# Mutating a nanobody against an archaeal mercuric transport protein

The target was the mercuric transport protein periplasmic component from Candidatus Heimdallarchaeota archaeon LC_3, possibly a single domain of it.

Target sequence: MLNKKISKFSIFGMNCGNCVRNIRNSLTKIKGIDRVSINFFKKEAEIIFDPKFIQISTITEVINSLGYKGQEIATFELNQ

Starting nanobody, numbered sequentially rather than by an antibody scheme: QVQLQESGGGLVQAGGSLRLSCAASGTILSIYNIGWYRQAPGKERELVAGIIDGRLTLYADSVKGRFTISRDNAKNTVYLQMNSLKPEDTAVYYCAVTSGRMIGSADDYSYWGQGTQVTVSS

The two are predicted to dock like this:
């Protein structure tokens, strides 16, 4: 029942420290986002989310609306 | 000082099963996020199964329903049970551990085993 996912994204255009904070803060406010981990130097994020509330396409749209270019690279199902 | 040693690989016919083991020394496995990676010839290492945050398991879509990761903390060992094996599963399998937050990239892992070959014949 509690089948969440973790998705890895590349994020182009993330060139400053404030970029990480802005992306993290914007995503963590959204229903269904459980955790956002960002590696600034690799320009990558790993996001744990509940697909019942949010989809990968919506996550990508949020990243893009902040002025970056997000692309999902890999997605895994999480089980308890 | 930290060492990971894989075992249990071999040659198996399609449809068969293998159980891989990864024994750790010089550390306690339960303090890490743990991953099984595989690397086929000419391809990058890919994460196929993992244990994160001590309890959550993950699987790549290509192995979901066929592979099961488990851990025996008393033996400081992690296992990968591989059922319904396919020729596409042929690869060197590695166990790896990380204390970091990122778990989906091979270069985020601090310690790696030497690998065990799995070959699945058609």
């Amino acid at each position: 029942m509690l089948n969440k996912k973790i998705s890895k994204f590349s994020i182009f255009g993330m060139n400053c420290g404030n970029c990480v904070r802005n992306i993290r803060n914007s995503l963590t406010k959204i229903k269904g986002i459980d955790r956002v981990s960002i590696n600034f130097f690799k320009k990558e994020a790993e996001i744990i989310f509940d697909p019942k509330f949010i989809q990968i396409s919506t996550i990508t749209e949020v990243i893009n609306s902040l002025g970056y270019k997000g692309q999902e690279i890999a997605t895994f199902e999480l089980n308890q | 000082q930290v060492q990971l040693q894989e075992s249990g690989g071999g040659l198996v016919q399609a449809g068969g099963s293998l159980r891989l083991s990864c024994a750790a020394s010089g550390t306690i496995l339960s303090i890490y996020n743990i991953g099984w990676y595989r690397q086929a010839p000419g391809k990058e290492r890919e994460l196929v199964a993992g244990i994160i945050d001590g309890r959550l398991t993950l699987y790549a879509d290509s192995v979901k329903g066929r592979f099961t990761i488990s851990r025996d903390n008393a033996k400081n060992t992690v296992y990968l049970q591989m059922n319904s094996l396919k020729p596409e599963d042929t690869a060197v399998y590695y166990c790896a551990v990380t204390s970091g937050r990122m778990i989906g990239s091979a270069d985020d892992y601090s310690y790696w085993g030497q690998g065990t070959q799995v070959t699945v014949s058609s």

All structures and outcomes here were computed predictions, not laboratory measurements.

## Mutant 1: G to S at position 104

Predicted binding improved with G to S at position 104, in CDR3. The starting design had no reliable placement on the target. In the mutant, S104 rested against target K8 and hydrogen-bonded to target E46 through both its backbone and its side chain. Serine adds a hydroxyl and is less flexible than glycine, and either property may have helped the loop settle against these strand residues. This mutant became the best design so far.

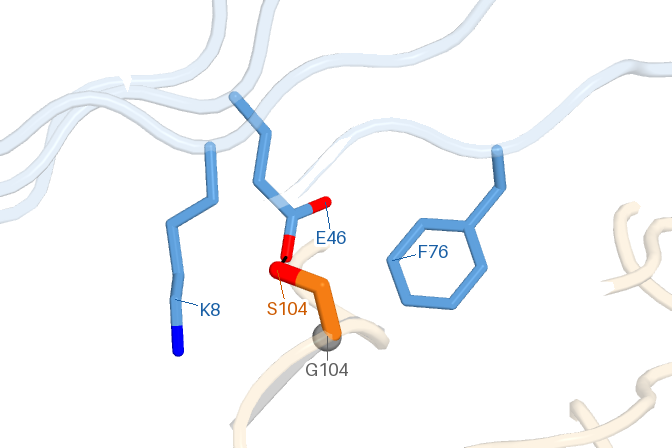
G to S at position 104 beside target K8, E46 and F76, with the old side chain in gray, the new one in orange and target residues in blue. Here and below, any dashes link polar atoms that lie close in one sampled model; the text goes by what most predictions agree on, which may be fewer bonds.

## Mutant 2: I to K at position 103

I to K at position 103, in CDR3, made predicted binding much weaker. I103 had packed against target I6 while its backbone hydrogen-bonded to target E46. With lysine, the nanobody could no longer be placed with confidence. A positive charge near E46 might have looked attractive, but a flexible, charged side chain was probably a poor substitute for a branched hydrophobic one beside I6. The mutation was dropped.

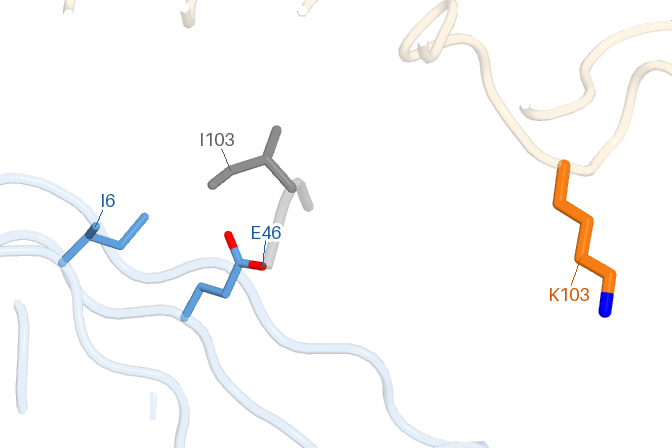
I to K at position 103, overlaid on the earlier design's pose, with target I6 and E46.

## Mutant 3: M to I at position 102 and S to G at position 104

With M to I at position 102 and S to G at position 104 in place, predicted binding fell sharply. In CDR3, M102 had lain across target N39, E44 and E46, and S104 had touched target K8 and hydrogen-bonded to E46. The mutant had no dependable binding mode. Restoring glycine undid the earlier gain, which could have been enough on its own, so the effect of isoleucine remained unclear. Neither mutation was kept.

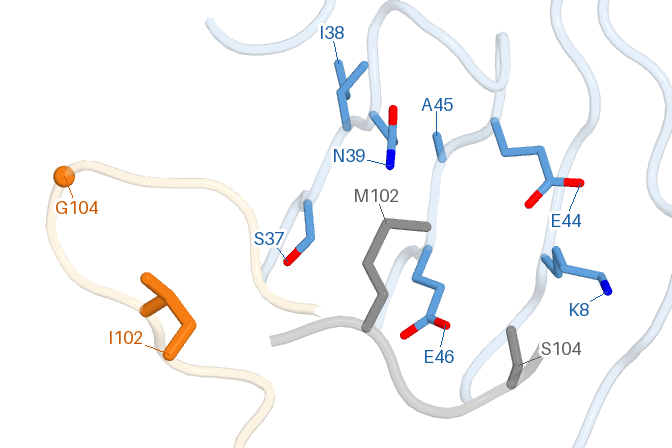
M to I at position 102 and S to G at position 104, overlaid on the earlier design's pose, with target K8, N39, E44 and E46.

## Mutant 4: M to L at position 102

In terms of predicted binding, M to L at position 102 was a step backward from the best design so far. The packing of M102 on target N39, E44 and E46 gave way to an uncertain pose. Leucine is similarly hydrophobic, but it is shorter and branched. The site therefore seemed to depend on shape, perhaps because methionine's long, flexible chain could follow the surface of the target's strands. M102 stayed.

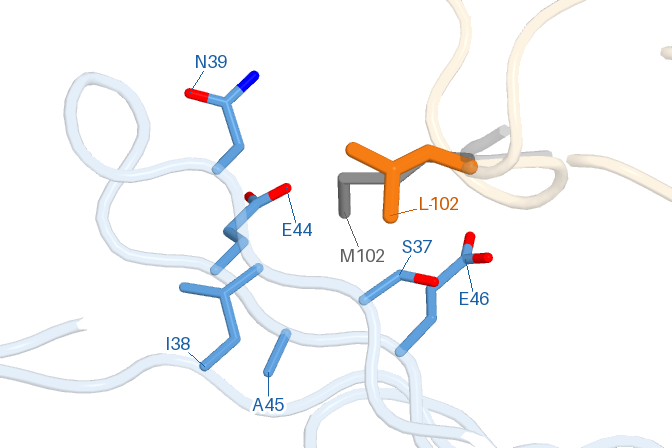
M to L at position 102, with target S37, I38, N39, E44, A45 and E46.

## Mutant 5: I to V at position 52 and M to H at position 102

Given I to V at position 52 and M to H at position 102, the nanobody's predicted binding dropped. I52, in CDR2, had touched target L78, and M102 had covered target N39, E44 and E46. No convincing complex emerged for the mutant. Valine removed a little hydrophobic bulk, while histidine put a rigid, polar ring in place of a pliable chain. This mutant alone could not separate the two effects, and both mutations were discarded.

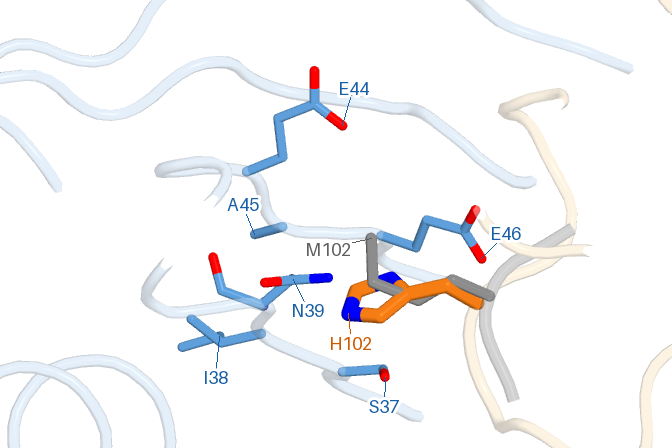
M to H at position 102, with target S37, I38, N39, E44, A45 and E46.

## Mutant 6: R to G at position 55

The mutation R to G at position 55, in CDR2, roughly matched the best design so far in predicted binding. R55 had only grazed N79 and Q80 at the target's C-terminus, and glycine made no lasting contact. Elsewhere, nanobody M102 lost its packing on target E44. Removing so large a side chain at no clear cost suggested that R55 contributed little. With nothing gained, the mutation was not carried forward.

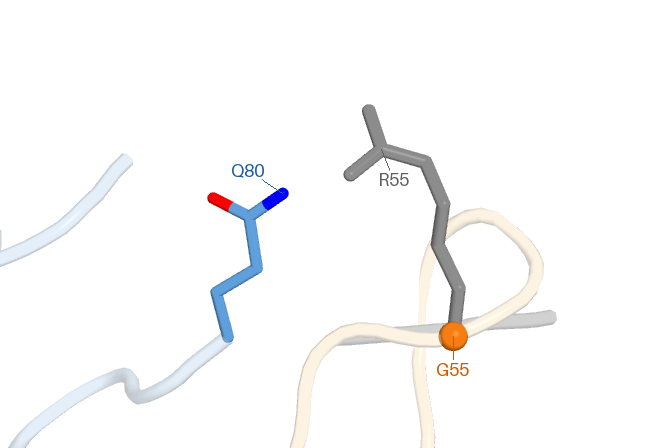
R to G at position 55, with target Q80.

## Mutant 7: L to K at position 58 and S to H at position 105

Predicted binding worsened greatly with L to K at position 58 and S to H at position 105. L58, in CDR2, had packed on target F76 and L78, and S105, in CDR3, had hydrogen-bonded to target K8 and E44. The mutant's placement was unreliable. Lysine brought a charge to a hydrophobic patch, and histidine may have been too bulky to reproduce serine's bonds. Either could have caused the loss, and neither was kept.

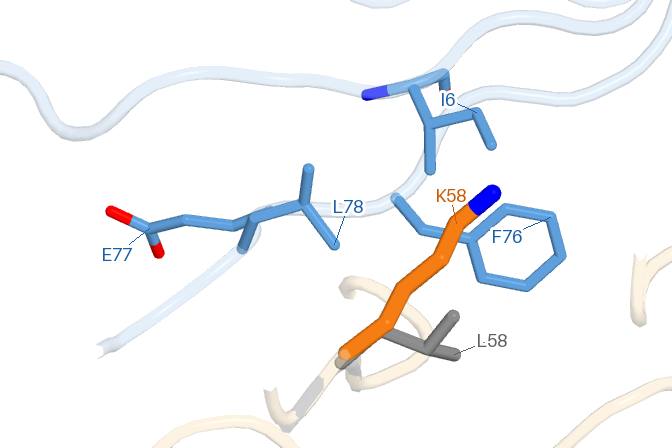
L to K at position 58, overlaid on the earlier design's pose, with target I6, F76, E77 and L78.

## Mutant 8: I to R at position 103

I to R at position 103 made predicted binding far weaker. Where I103 had offered packing on target I6 and a backbone hydrogen bond to target E46, arginine left the nanobody without a settled pose. As with lysine, the nearby glutamate did not rescue a positive side chain. The two single mutants together suggested a need for nonpolar character or isoleucine's compact shape. I103 stayed.

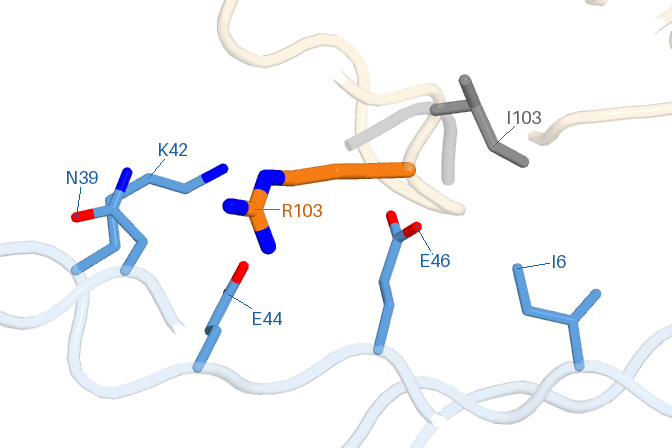
I to R at position 103, overlaid on the earlier design's pose, with target I6, N39, K42, E44 and E46.

## Mutant 9: G to N at position 100 and D to L at position 108

With G to N at position 100 and D to L at position 108 in place, both in CDR3, predicted binding rose. Position 100 had no persistent target contact before or after. D108 had formed a salt bridge with K42, in a target helix, but had also sat near the like charge of target E46. L108 packed against K42 instead. Elsewhere, nanobody R101 gained packing on target R35, and nanobody I103 lost its contact with target I6.

Leucine may have relieved the repulsion while making use of the hydrocarbon part of the lysine side chain. Asparagine could also have influenced the loop's shape, so the gain belonged to the pair. Both mutations entered the best design so far.

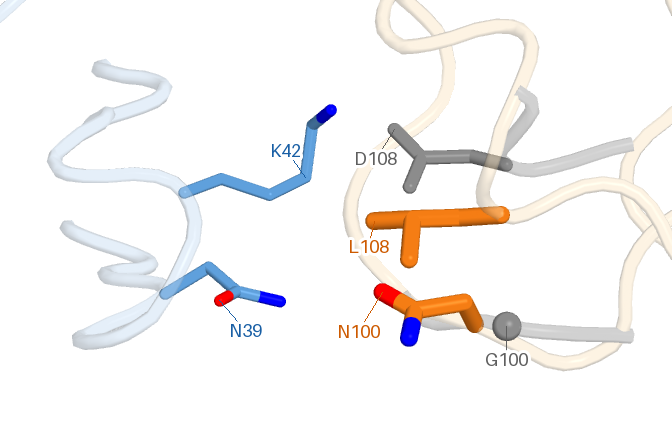
D to L at position 108 and G to N at position 100, with target N39 and K42.

## Mutant 10: I to E at position 103 and S to N at position 105

For predicted binding, I to E at position 103 with S to N at position 105 was a large step backward. The I103 backbone had bonded to target E46, and S105 to target E44. The mutant could not be positioned reliably. Glutamate placed a negative charge near E46, and asparagine changed the reach of a hydrogen-bonding group. Both were plausible causes, and both were dropped.

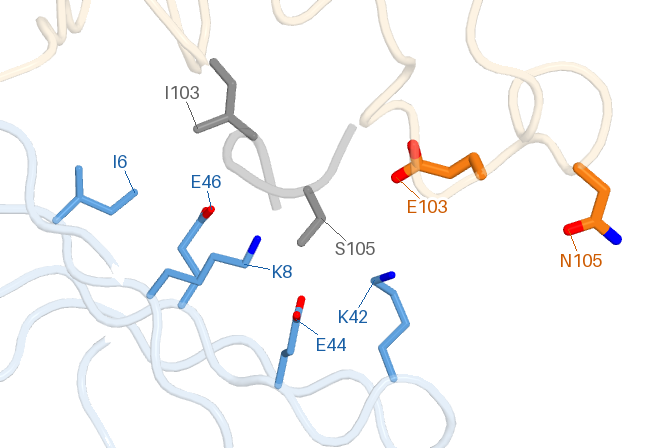
I to E at position 103 and S to N at position 105, overlaid on the earlier design's pose, with target I6, K8, K42, E44 and E46.

## Mutant 11: I to N at position 103 and S to D at position 104

Given I to N at position 103 and S to D at position 104, predicted binding dropped steeply. Both original residues had hydrogen-bonded to target E46. S104 had also packed on target K8 and F76 and made a backbone bond to K8. No trustworthy pose remained. Aspartate might have paired with K8, but it could also have repelled E46, and position 103 had again turned polar. Neither mutation was retained.

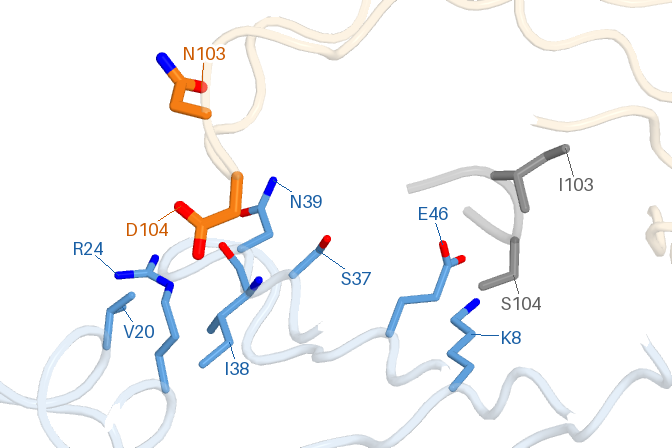
S to D at position 104 and I to N at position 103, overlaid on the earlier design's pose, with target K8, S37, N39 and E46 among the residues drawn.

## Mutant 12: M to L at position 102 and I to H at position 103

The pair M to L at position 102 and I to H at position 103 fell far short of the best design so far in predicted binding. M102 had by now spanned target S37, N39, E44, A45 and E46, next to the backbone bond from I103 to E46. The mutant's binding mode was unresolved. Leucine alone had already been unfavorable in an earlier design, and a polar ring at 103 may have added to the damage. Both were discarded.

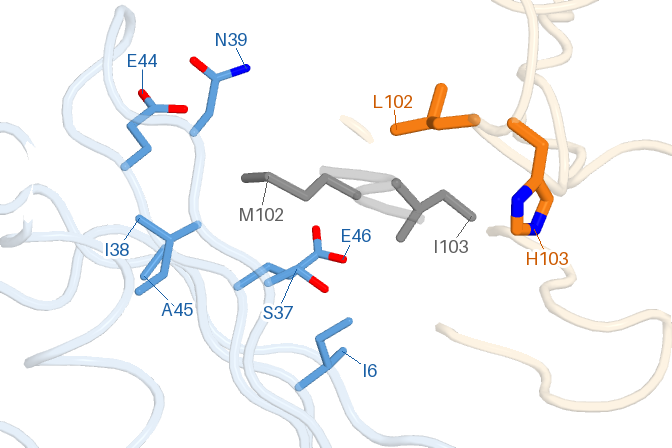
M to L at position 102 and I to H at position 103, overlaid on the earlier design's pose, with target I6, S37, N39, E44 and E46.

## Mutant 13: I to V at position 52

Predicted binding held about steady with I to V at position 52. Valine packed on target L78 as isoleucine had. Nanobody L58 traded target L78 for target I6, and nanobody I103 regained I6. A slightly smaller hydrophobic residue thus seemed sufficient. This pointed to histidine at 102 as the likelier problem in mutant 5, although the background had since changed. I52 was retained.

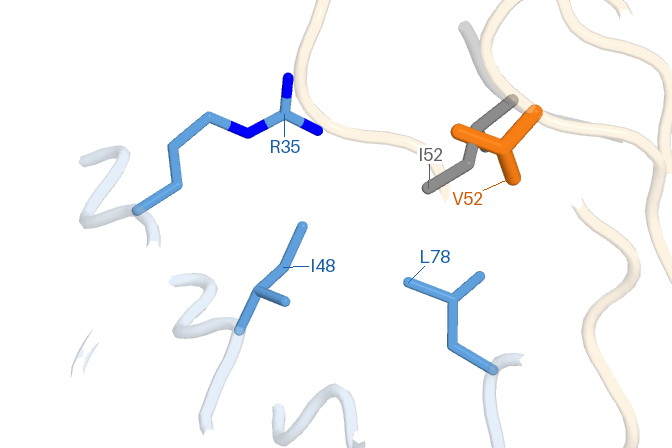
I to V at position 52, with target R35, I48 and L78.

## Mutant 14: R to A at position 101 and I to S at position 103

R to A at position 101 and I to S at position 103, both in CDR3, made predicted binding much weaker. R101 had packed on target R35 despite their like charges, and the I103 backbone had bonded to target E46. The mutant had no well-defined placement. Alanine removed the packing along with any repulsion, while serine made position 103 small and polar. The role of R101 could not be isolated, and both mutations were dropped.

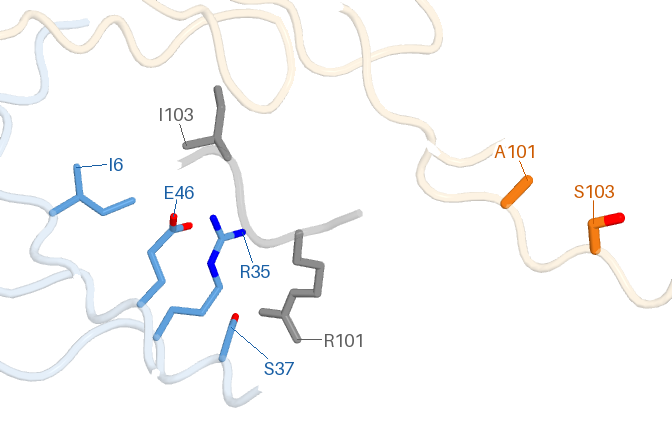
R to A at position 101 and I to S at position 103, overlaid on the earlier design's pose, with target I6, R35, S37 and E46.

## Mutant 15: Y to H at position 59 and S to L at position 104

With Y to H at position 59 and S to L at position 104 in place, predicted binding rose substantially. Y59, in CDR2, had shared a backbone hydrogen bond with target E77, whereas H59 only brushed target F76 and E77. Nanobody A60 also lost its packing on F76. L104 gave up serine's side-chain bond to target E46 and its backbone bond to target K8. It kept the backbone bond to E46, and its packing extended from K8 and F76 to include target I6, S7 and E46.

Leucine appeared to fill a site formed by hydrophobic residues and the hydrocarbon stems of charged ones. That was the more visible explanation, but neither mutation was tried alone. Both entered the best design so far.

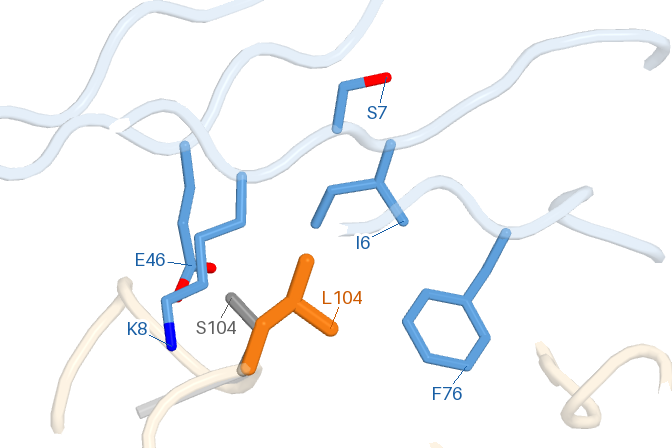
S to L at position 104, with target I6, S7, K8, E46 and F76.

## Mutant 16: L to V at position 56 and M to G at position 102

In predicted binding, L to V at position 56 with M to G at position 102 was a major step backward. In CDR2, L56 had packed on target L2 and Q80, while V56 met target M1 and L78. M102 had covered target S37 through N39 and E44 through E46, but glycine only skimmed S37 and E46. Nanobody L104 also lost target S7, and nanobody L108 lost target K42. Removing methionine probably loosened CDR3, though valine may have contributed. Neither mutation was kept.

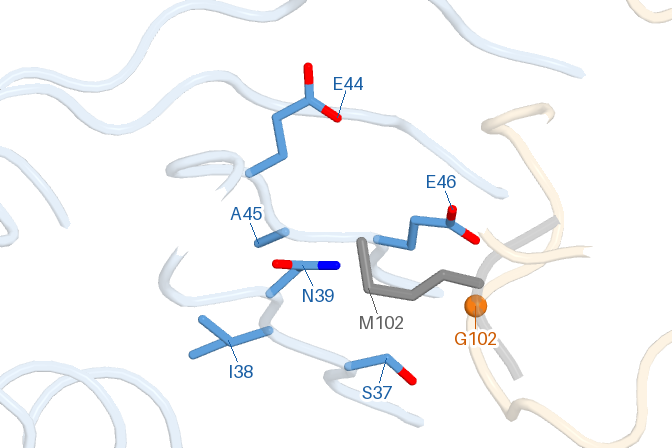
M to G at position 102, with target S37, I38, N39, E44, A45 and E46.

## Mutant 17: R to L at position 55 and I to H at position 103

Given R to L at position 55 and I to H at position 103, predicted binding dropped sharply. R55 had made only glancing contact with target N79 and Q80, whereas I103 had packed on target I6 and bonded through its backbone to target E46. The mutant could not be placed with confidence. Position 55 had tolerated glycine, so histidine was the likelier cause, although leucine was not tested alone. Both mutations were dropped.

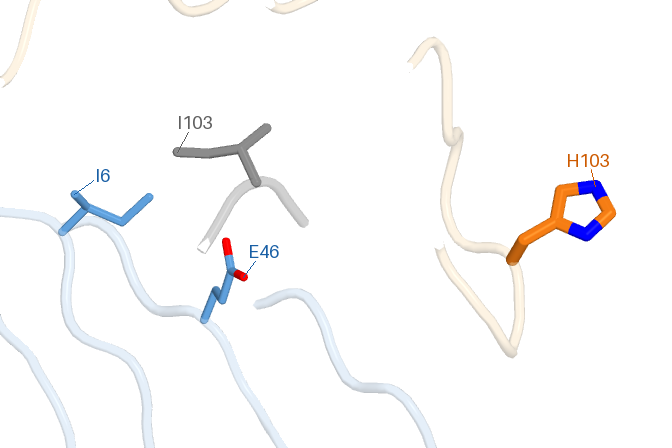
I to H at position 103, overlaid on the earlier design's pose, with target I6 and E46.

## The final design

Mutant 15 was the best design overall, with a confidently modelled interface and far better predicted binding than the start. Relative to the start, it carried Y to H at position 59, G to N at position 100, G to L at position 104 (by way of serine) and D to L at position 108.

Final sequence: QVQLQESGGGLVQAGGSLRLSCAASGTILSIYNIGWYRQAPGKERELVAGIIDGRLTLHADSVKGRFTISRDNAKNTVYLQMNSLKPEDTAVYYCAVTSNRMILSADLYSYWGQGTQVTVSS

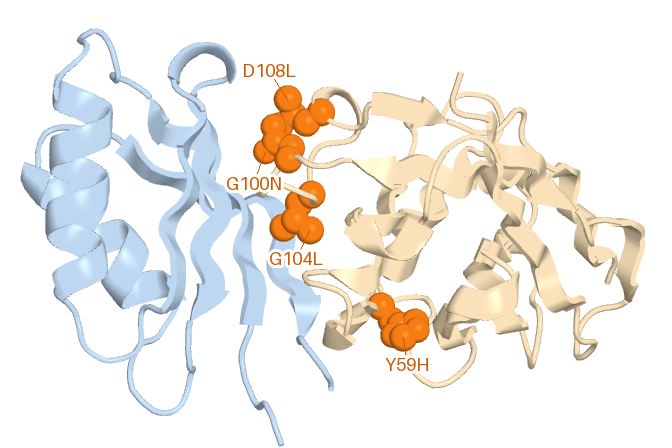
The whole final complex, with the target in pale blue, the nanobody in pale orange and the side chains that differ from the start as orange spheres.

## What this target wanted from a binder

The predictions favored a hydrophobic stretch of CDR3 lying against the target's strands, with the backbones of positions 103 and 104 bonded to target E46. Position 102 did best with long, flexible methionine, position 103 with isoleucine beside target I6, and position 104 with leucine among target I6, K8 and F76. Around this core, the nanobody's small, polar S105 bonded to target K8 and E44, while its D107 formed a salt bridge with target K42 and its L108 packed on the same lysine.

A second patch engaged the target's ends. Nanobody L58 and framework L47 packed on target F76, L58 also on L78, and L56 on L2 and Q80. Nanobody T57 made a backbone bond with target N79, and salt bridges joined nanobody D53 to target R35 and nanobody K64 to target E77. These contacts were mostly not tested individually. Position 52 tolerated valine, and position 55 tolerated glycine.

The predictions argued against shorter, branched or ring-shaped replacements at 102, and against charged or polar residues at 103. With less certainty, because those mutations came in pairs, they also disfavored a charge at 58, larger residues at 105 and acidic side chains near target E46. Although this target surface carried many charges, the predictions favored well-fitted nonpolar side chains at the center, with salt bridges around them.